Engineer: The target is an arthropod proteasome subunit beta: MLCSRAPITTGTSVLGIKFNGGVVIAADILGSYGSLARFRDCPRVMKVNDNIILGAGGDYADFQYLKDIIEQKIIDEECLDDGFPLKPKSLHCWLTRVLYNRRSKLDPFWNNFIVGGIQDGETFLGTVDKLGTAFLDDHIATGYGAYIALPLMRDALEKTPDMSMREAQGLLVKCLTVLFYRDARSFPKVNLLSLF

The starting nanobody, numbered sequentially along its chain, is: QVQLVESGGGLVQAGGSLRLSCGASGTLDDLTILGWYRQASGKQRELVASITFLGDTFYADSVKGRFTISRDNAKNTVYLQMNSLKPEDTAVYYCKALEIRDGDSDDYWGQGTQVTVSS

The predicted pose of the binder on its target:
Amino acid sequence: MLCSRAPITTGTSVLGIKFNGGVVIAADILGSYGSLARFRDCPRVMKVNDNIILGAGGDYADFQYLKDIIEQKIIDEECLDDGFPLKPKSLHCWLTRVLYNRRSKLDPFWNNFIVGGIQDGETFLGTVDKLGTAFLDDHIATGYGAYIALPLMRDALEKTPDMSMREAQGLLVKCLTVLFYRDARSFPKVNLLSLF
Amino acid sequence: QVQLVESGGGLVQAGGSLRLSCGASGTLDDLTILGWYRQASGKQRELVASITFLGDTFYADSVKGRFTISRDNAKNTVYLQMNSLKPEDTAVYYCKALEIRDGDSDDYWGQGTQVTVSS
């Protein structure tokens, strides 16, 4: 019964963009908190290894489950130390298969992911949704904010095709500011990671 | 630790102007967003204006065209030029800084400065 498990938080957005020589992923953590006494900010962007950053929208518990598995993959790779670290394309493919497999069992992980990284000297940016639909692009936005953020990102890339890291960071921060400044209480808190 | 100190508030007649300043006592990170909020008596605090580290600005609809935010990175200072002031602009004005670091962020608030616009 997929309708009984819909995520409560609707304001969470994850954004990713390529820049000249790298990638940046940013997310806000604006959303509703329940009555949990110890509830605190939970990061939605993580460094997987030296070549991969990952952003996750949607259900935080599902993300934590997958994060634990990914962290174990990192530990296993470090113990082997065989010169073949986990690559962005491999993580993206693995997430696609995992999400598709759960969707086919009618019990999907309630997540959208952005995988960013450097592989063989080239930038990588890909996304996968809870249905296992996956694609690569030079700019990606997930969640409610996609139809506001994607045009801003596209316009910036058209005007500045060789965007610098600082310009990309500023663009994602600008996009998040536009998306979540509805109630005039404060700037949203932002998690941001860059690979170069 | 960053400490923010506002100045420039006061009493002014409708149609008049004021310039608010906010100075930071410490070094701000390169990826810092600065802004101004206000809180009228009995109301929630609301954004007035903000400026990113690349100079992109955002204004509340109620002040657009009348207020201008700017920053001077050499002095670690953000300004709010307030023109054509109205009684509805009466509030305590707060400075805010949002520092963004790799994987984390922190916000800092000033103590506030009163702006009163008499009709």

Analyst: All structures and binding effects discussed here are computed predictions, not measurements.

Engineer: The first trial swaps binder isoleucine 33 to arginine. The isoleucine rests against target Val173 and Phe187. What is the consequence for binding?

Analyst: Predicted binding is greatly reduced, and the binder has no reliable placement on the target. A long, charged side chain probably suits this hydrophobic patch poorly. The starting design remains the parent sequence, which changes only when a trial improves on it.

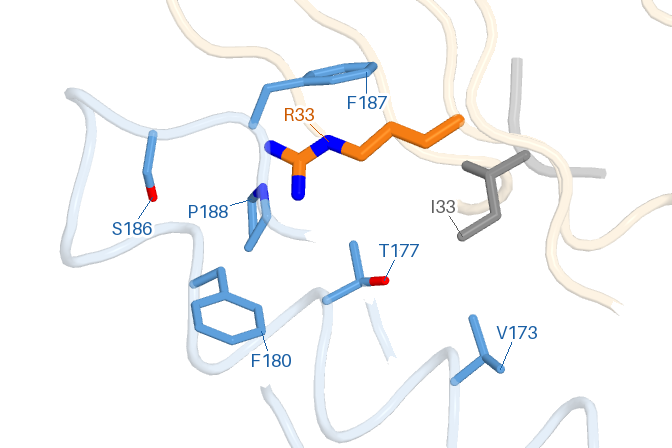
Isoleucine 33 to arginine, with the old side chain gray, the new one orange, and target residues including Val173 and Phe187 blue. Only one of the repeated predictions is pictured each time, with dashes for its possible hydrogen bonds; the description keeps to bonds found in a majority of the models.

Engineer: Binder Gly103 shares a backbone hydrogen bond with target Leu192. Is glycine 103 to valine worse than the parent sequence?

Analyst: No, predicted binding is about equivalent. The valine's backbone bonds to target Asn191 instead, so one bond may simply replace another. Glycine stays.

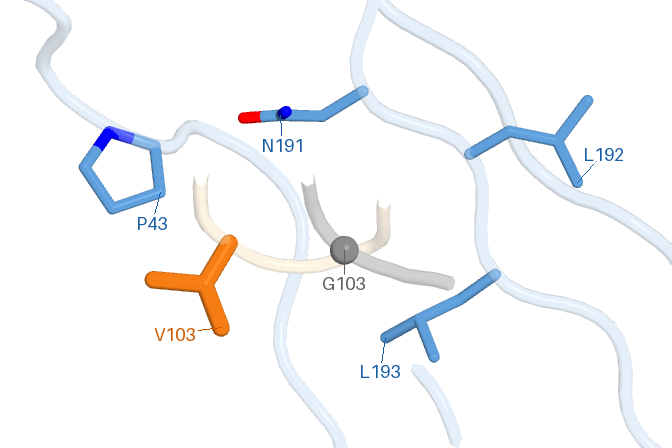
Glycine 103 to valine, beside target Asn191, Leu192 and Leu193.

Engineer: Binder Ser105 hydrogen-bonds to the backbone of target Val190. True or false: serine 105 to asparagine would favor binding.

Analyst: True, in the prediction. Asparagine keeps that bond and also lies against Val190, so its extra reach probably improves the fit. Nearby, binder Ile33 gains contact with target Pro188. Asn105 joins the parent sequence.

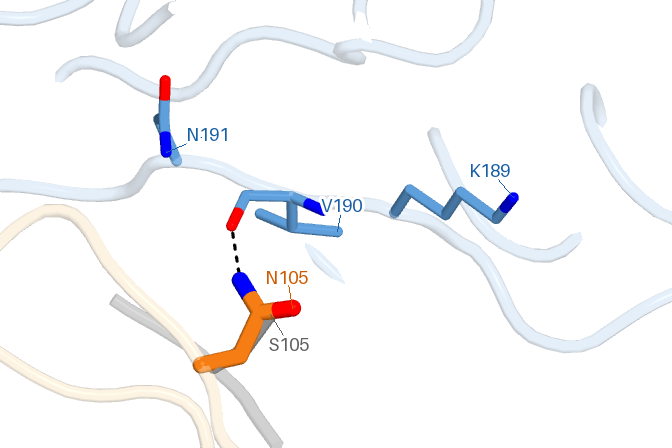
Serine 105 to asparagine, beside target Lys189, Val190 and Asn191.

Engineer: Binder Thr32 has no steady contact with the target. Does threonine 32 to aspartate tighten or loosen the modelled complex?

Analyst: It tightens the modelled complex and is carried forward. Aspartate has no steady partner either, though binder Asn105 gains a hydrogen bond to target Lys189. Direct contacts at position 32 don't explain the gain.

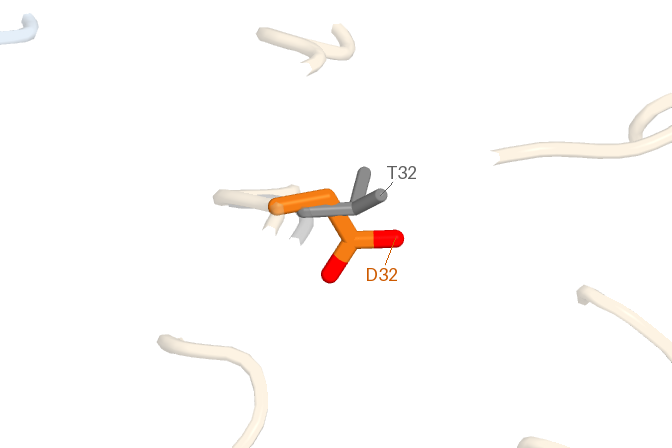
Threonine 32 to aspartate, with no target residue close enough to draw.

Engineer: What follows from pairing aspartate 32 to threonine with aspartate 104 to glycine? Binder Asp32 has no steady partner, and Asp104 only grazes target Val190 and Asn191.

Analyst: Much weaker predicted binding. Neither replacement holds a contact, and binder Asn105 loses its bond to target Lys189. Undoing the earlier gain probably costs something, and glycine may make the loop floppier, but their shares are uncertain.

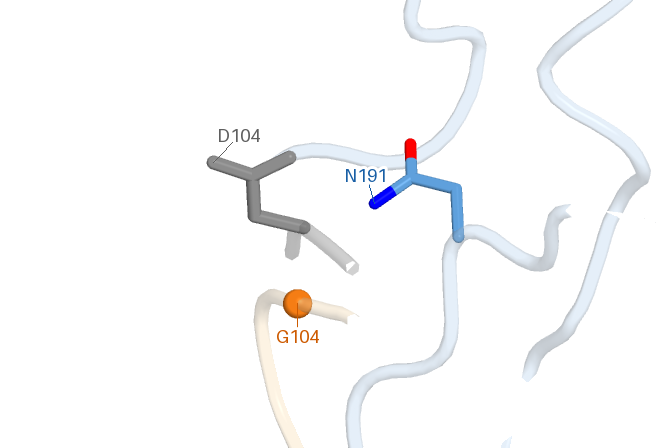
Aspartate 104 to glycine, beside target Asn191.

Engineer: Binder Phe53 lies along target Arg166, Gln169, Gly170 and Val173. Is phenylalanine 53 to leucine worse than the parent sequence?

Analyst: Yes, it is predicted to be far worse. Leucine reaches only Arg166, and the binder shifts position. The broad ring probably covers this stretch of target helix in a way leucine cannot.

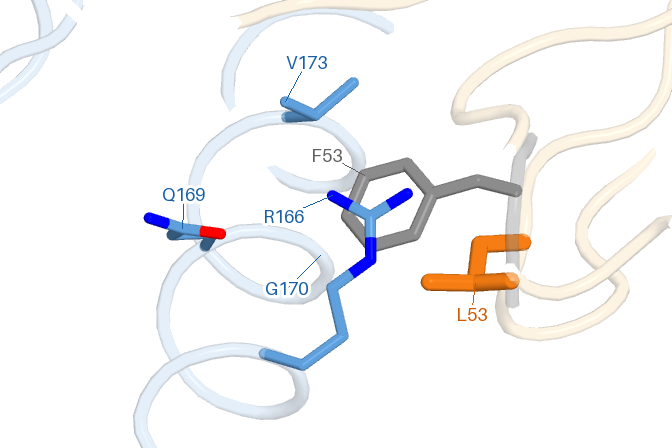
Phenylalanine 53 to leucine, with target Arg166, Gln169, Gly170 and Val173.

Engineer: Binder Leu34 brushes target Phe187, and binder Lys96 presses against it. True or false: leucine 34 to phenylalanine with lysine 96 to isoleucine would favor binding.

Analyst: False; the pair strongly disfavors predicted binding. Neither new residue keeps a steady target contact. Isoleucine may lack lysine's reach, or the added ring may disturb its neighbors, but the trial cannot separate them.

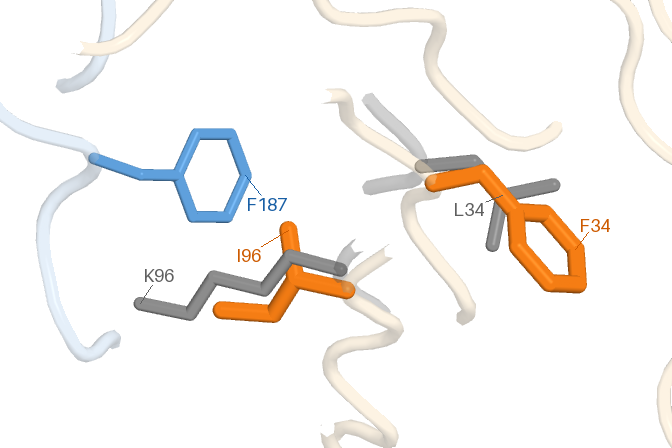
Leucine 34 to phenylalanine and lysine 96 to isoleucine, with target Phe187.

Engineer: Binder Asp56 forms a salt bridge with target Lys174, while binder Asp104 skims target Val190 and Asn191. Do aspartate 56 to histidine and aspartate 104 to phenylalanine together tighten or loosen the complex?

Analyst: They loosen the modelled complex greatly. Histidine still touches Lys174 but forms no salt bridge, and phenylalanine finds no steady partner. Losing the charge pair is a plausible cause, though the swap at 104 may also matter.

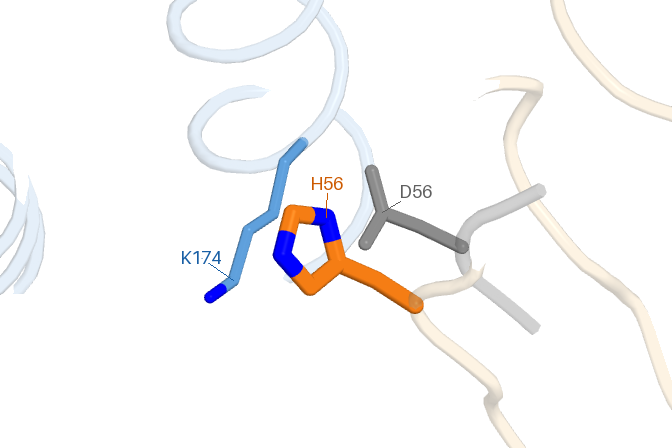
Aspartate 56 to histidine, beside target Lys174.

Engineer: What does leucine 34 to valine do to binding? That binder leucine makes only glancing contact with target Phe187.

Analyst: It sharply reduces predicted binding. Valine grazes Phe187 too, so that contact doesn't explain it. Binder Leu31 and Phe53 lose contacts on the target helix, suggesting that Leu34 helps position the binding loops.

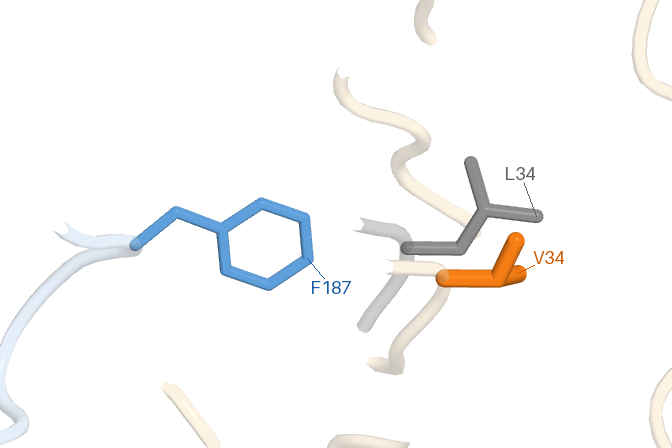
Leucine 34 to valine, near target Phe187.

Engineer: Binder Ile33 now touches target Val173, Phe187 and Pro188. Is isoleucine 33 to arginine worse than the current parent sequence?

Analyst: Yes, far worse in the prediction. Arginine keeps Phe187 and Pro188 and hydrogen-bonds to target Thr177, but leaves Val173. The binder shifts, and its Tyr37 loses a hydrogen bond to the target's Phe187 backbone. Accommodating the charge seems to cost more than new bonds repay.

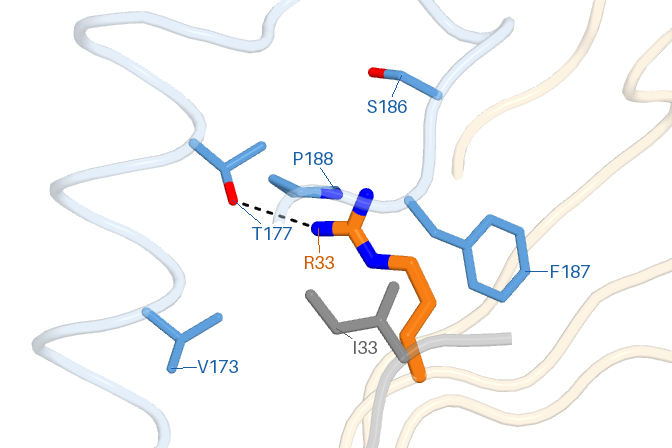
Isoleucine 33 to arginine, with target Val173, Thr177, Phe187 and Pro188.

Engineer: Binder Leu98 sits against target Phe187. True or false: leucine 98 to isoleucine would favor binding.

Analyst: False; computed binding is much weaker. Isoleucine still meets Phe187, but contacts with target Gln169 and Arg185 are lost elsewhere. Branching closer to the backbone may upset the surrounding fit.

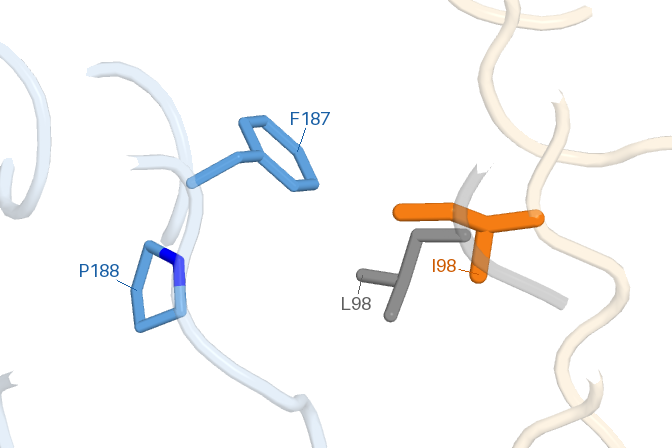
Leucine 98 to isoleucine, beside target Phe187 and Pro188.

Engineer: At that same contact with target Phe187, does leucine 98 to asparagine tighten or loosen the complex?

Analyst: It loosens the modelled complex, though less than isoleucine does. Asparagine only skims target Phe187 through Val190. Together, the swaps suggest that leucine's shape matters, and that hydrophobicity alone is insufficient.

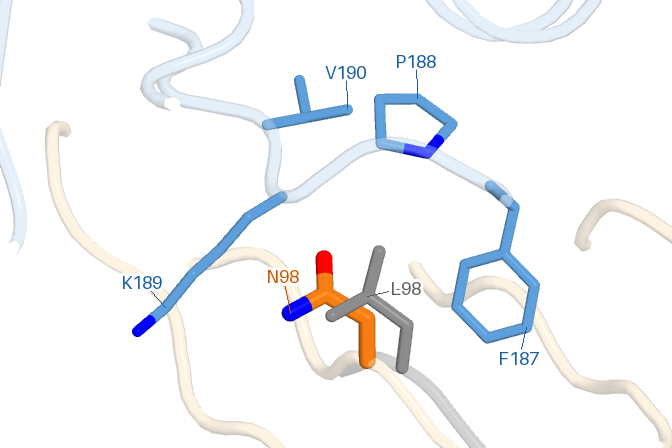
Leucine 98 to asparagine, with target Phe187, Pro188, Lys189 and Val190.

Engineer: Binder Phe58 leans on target Thr177 and Val178. How would you summarise phenylalanine 58 to tyrosine?

Analyst: Greatly reduced predicted binding. The ring meets target Tyr181 instead, and binder Phe53 loses target Gln169 and Val173. Making room for the hydroxyl probably displaces the ring and disturbs the fit along the helix.

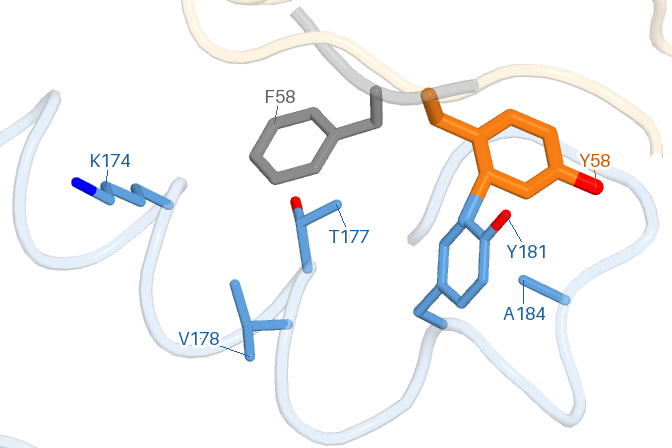
Phenylalanine 58 to tyrosine, near target Thr177, Val178 and Tyr181.

Engineer: Binder Asp56 pairs with target Lys174, and binder Asp102 touches target Leu193. Is aspartate 56 to serine plus aspartate 102 to valine worse than the parent sequence?

Analyst: Yes, predicted binding is far worse, with no dependable bound arrangement from which to read contacts. Serine cannot form the salt bridge, which may contribute, but neither swap is tested alone.

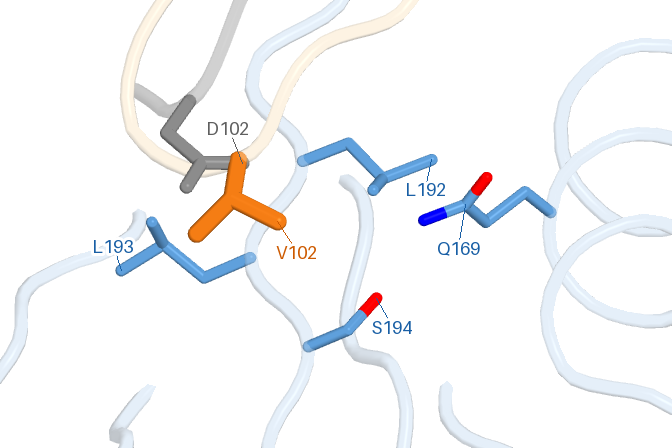
Aspartate 102 to valine, near target Leu192, Leu193 and Ser194.

Engineer: True or false: isoleucine 33 to leucine, where the binder meets target Val173, Phe187 and Pro188, would favor binding.

Analyst: False; it strongly disfavors predicted binding. Leucine retains Phe187 and Pro188 but, like arginine, loses Val173. Isoleucine's shape apparently lets it span the target's helix and loop.

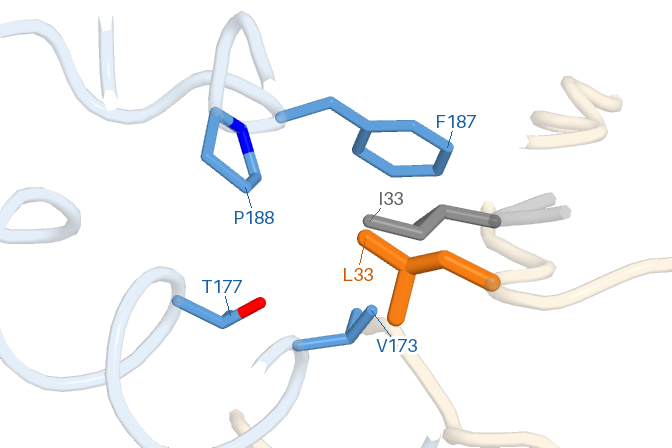
Isoleucine 33 to leucine, with target Val173, Phe187 and Pro188.

Engineer: Binder Thr52 just reaches target Val173 and Thr177, and binder Asp106 has no steady partner. Do threonine 52 to leucine and aspartate 106 to tyrosine together tighten or loosen the complex?

Analyst: They tighten the modelled complex, and both enter the parent sequence. Leucine settles against target Lys174 and Thr177, while tyrosine makes no lasting contact. Target Arg166 gains a salt bridge with binder Asp32 and hydrogen bonds to the backbones of binder Asp29 and Leu31, although contacts with target Gln169 are lost. Leucine may fill space along the helix, but this trial cannot credit either swap alone.

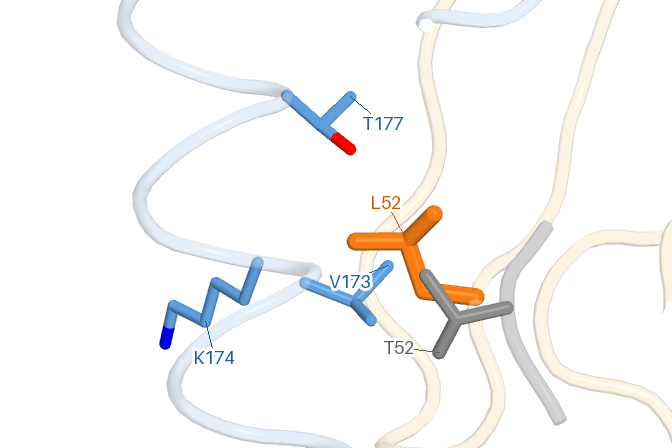
Threonine 52 to leucine, beside target Val173, Lys174 and Thr177.

Engineer: With binder Asp32 now paired to target Arg166, what is the consequence of aspartate 32 to asparagine?

Analyst: Reduced predicted binding. Asparagine holds no steady contact, and the neighboring backbone bonds to Arg166 disappear too. Since the side chains are similar in size, the negative charge probably matters.

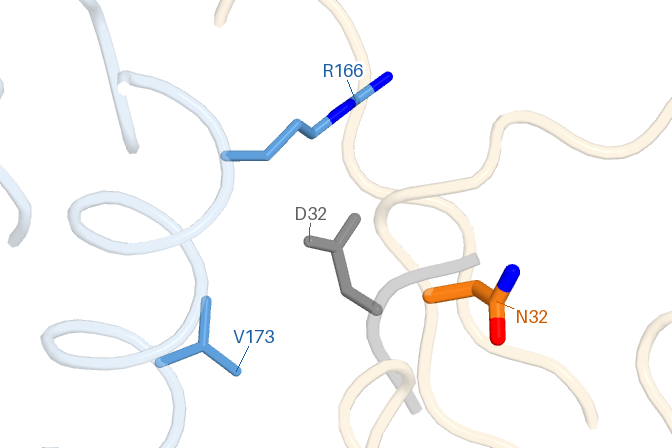
Aspartate 32 to asparagine, with target Arg166 and Val173.

Engineer: Binder Leu52 rests on target Lys174 and Thr177. Is leucine 52 to alanine worse than the parent sequence?

Analyst: Yes, it is predicted to be worse. Alanine loses both contacts, probably because it is too short. That supports a role for leucine's bulk, while leaving the contribution of binder Tyr106 unknown.

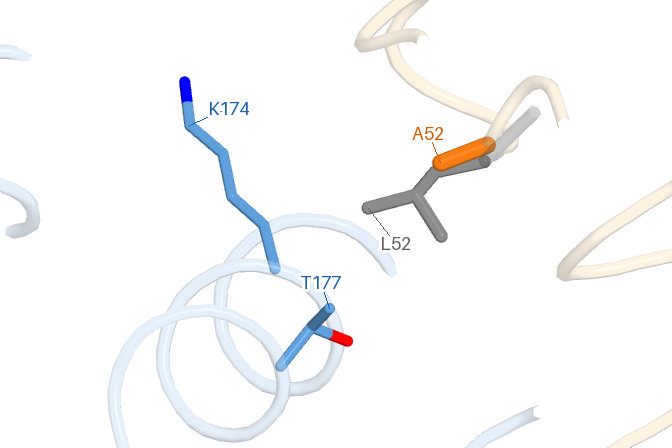
Leucine 52 to alanine, beside target Lys174 and Thr177.

Engineer: Which design is best overall?

Analyst: The one carrying threonine 32 to aspartate, threonine 52 to leucine, serine 105 to asparagine and aspartate 106 to tyrosine. It is predicted to bind far better than the start, with a confidently modelled interface.

Its sequence is: QVQLVESGGGLVQAGGSLRLSCGASGTLDDLDILGWYRQASGKQRELVASILFLGDTFYADSVKGRFTISRDNAKNTVYLQMNSLKPEDTAVYYCKALEIRDGDNYDYWGQGTQVTVSS

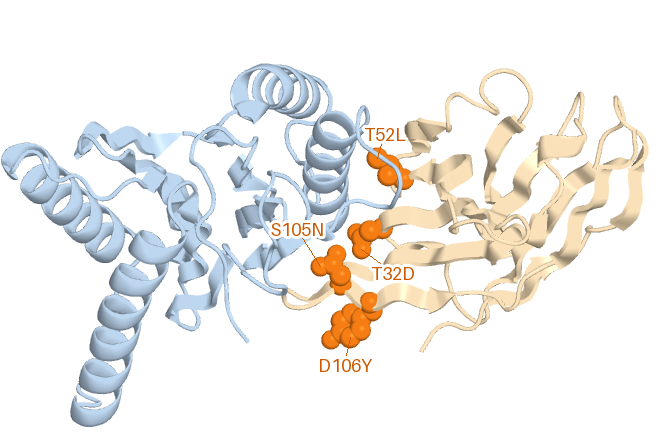
The final complex, with the target pale blue, the binder pale orange, and side chains that differ from the start as orange spheres.

Engineer: What does this target want from a binder?

Analyst: The predictions favor a closely fitted, largely hydrophobic surround for target Phe187, supplied by binder Ile33, Tyr37, Leu47, Ser50, Lys96 and Leu98, with Leu34 retained nearby.

Along the target helix, they favor phenylalanines at binder positions 53 and 58, a bulky leucine at 52, and aspartates at 32 and 56 facing target Arg166 and Lys174, though the evidence for 56 comes only from paired swaps. At the target strand from Val190 to Leu192, they favor hydrogen bonding through binder Asn105 and the backbone at 103.

They disfavor arginine at binder position 33, removing the charge at 32 and shrinking 52. Even the conservative swaps tried at 33, 34, 53, 58 and 98 greatly weaken predicted binding, so shape appears to matter as much as chemical class.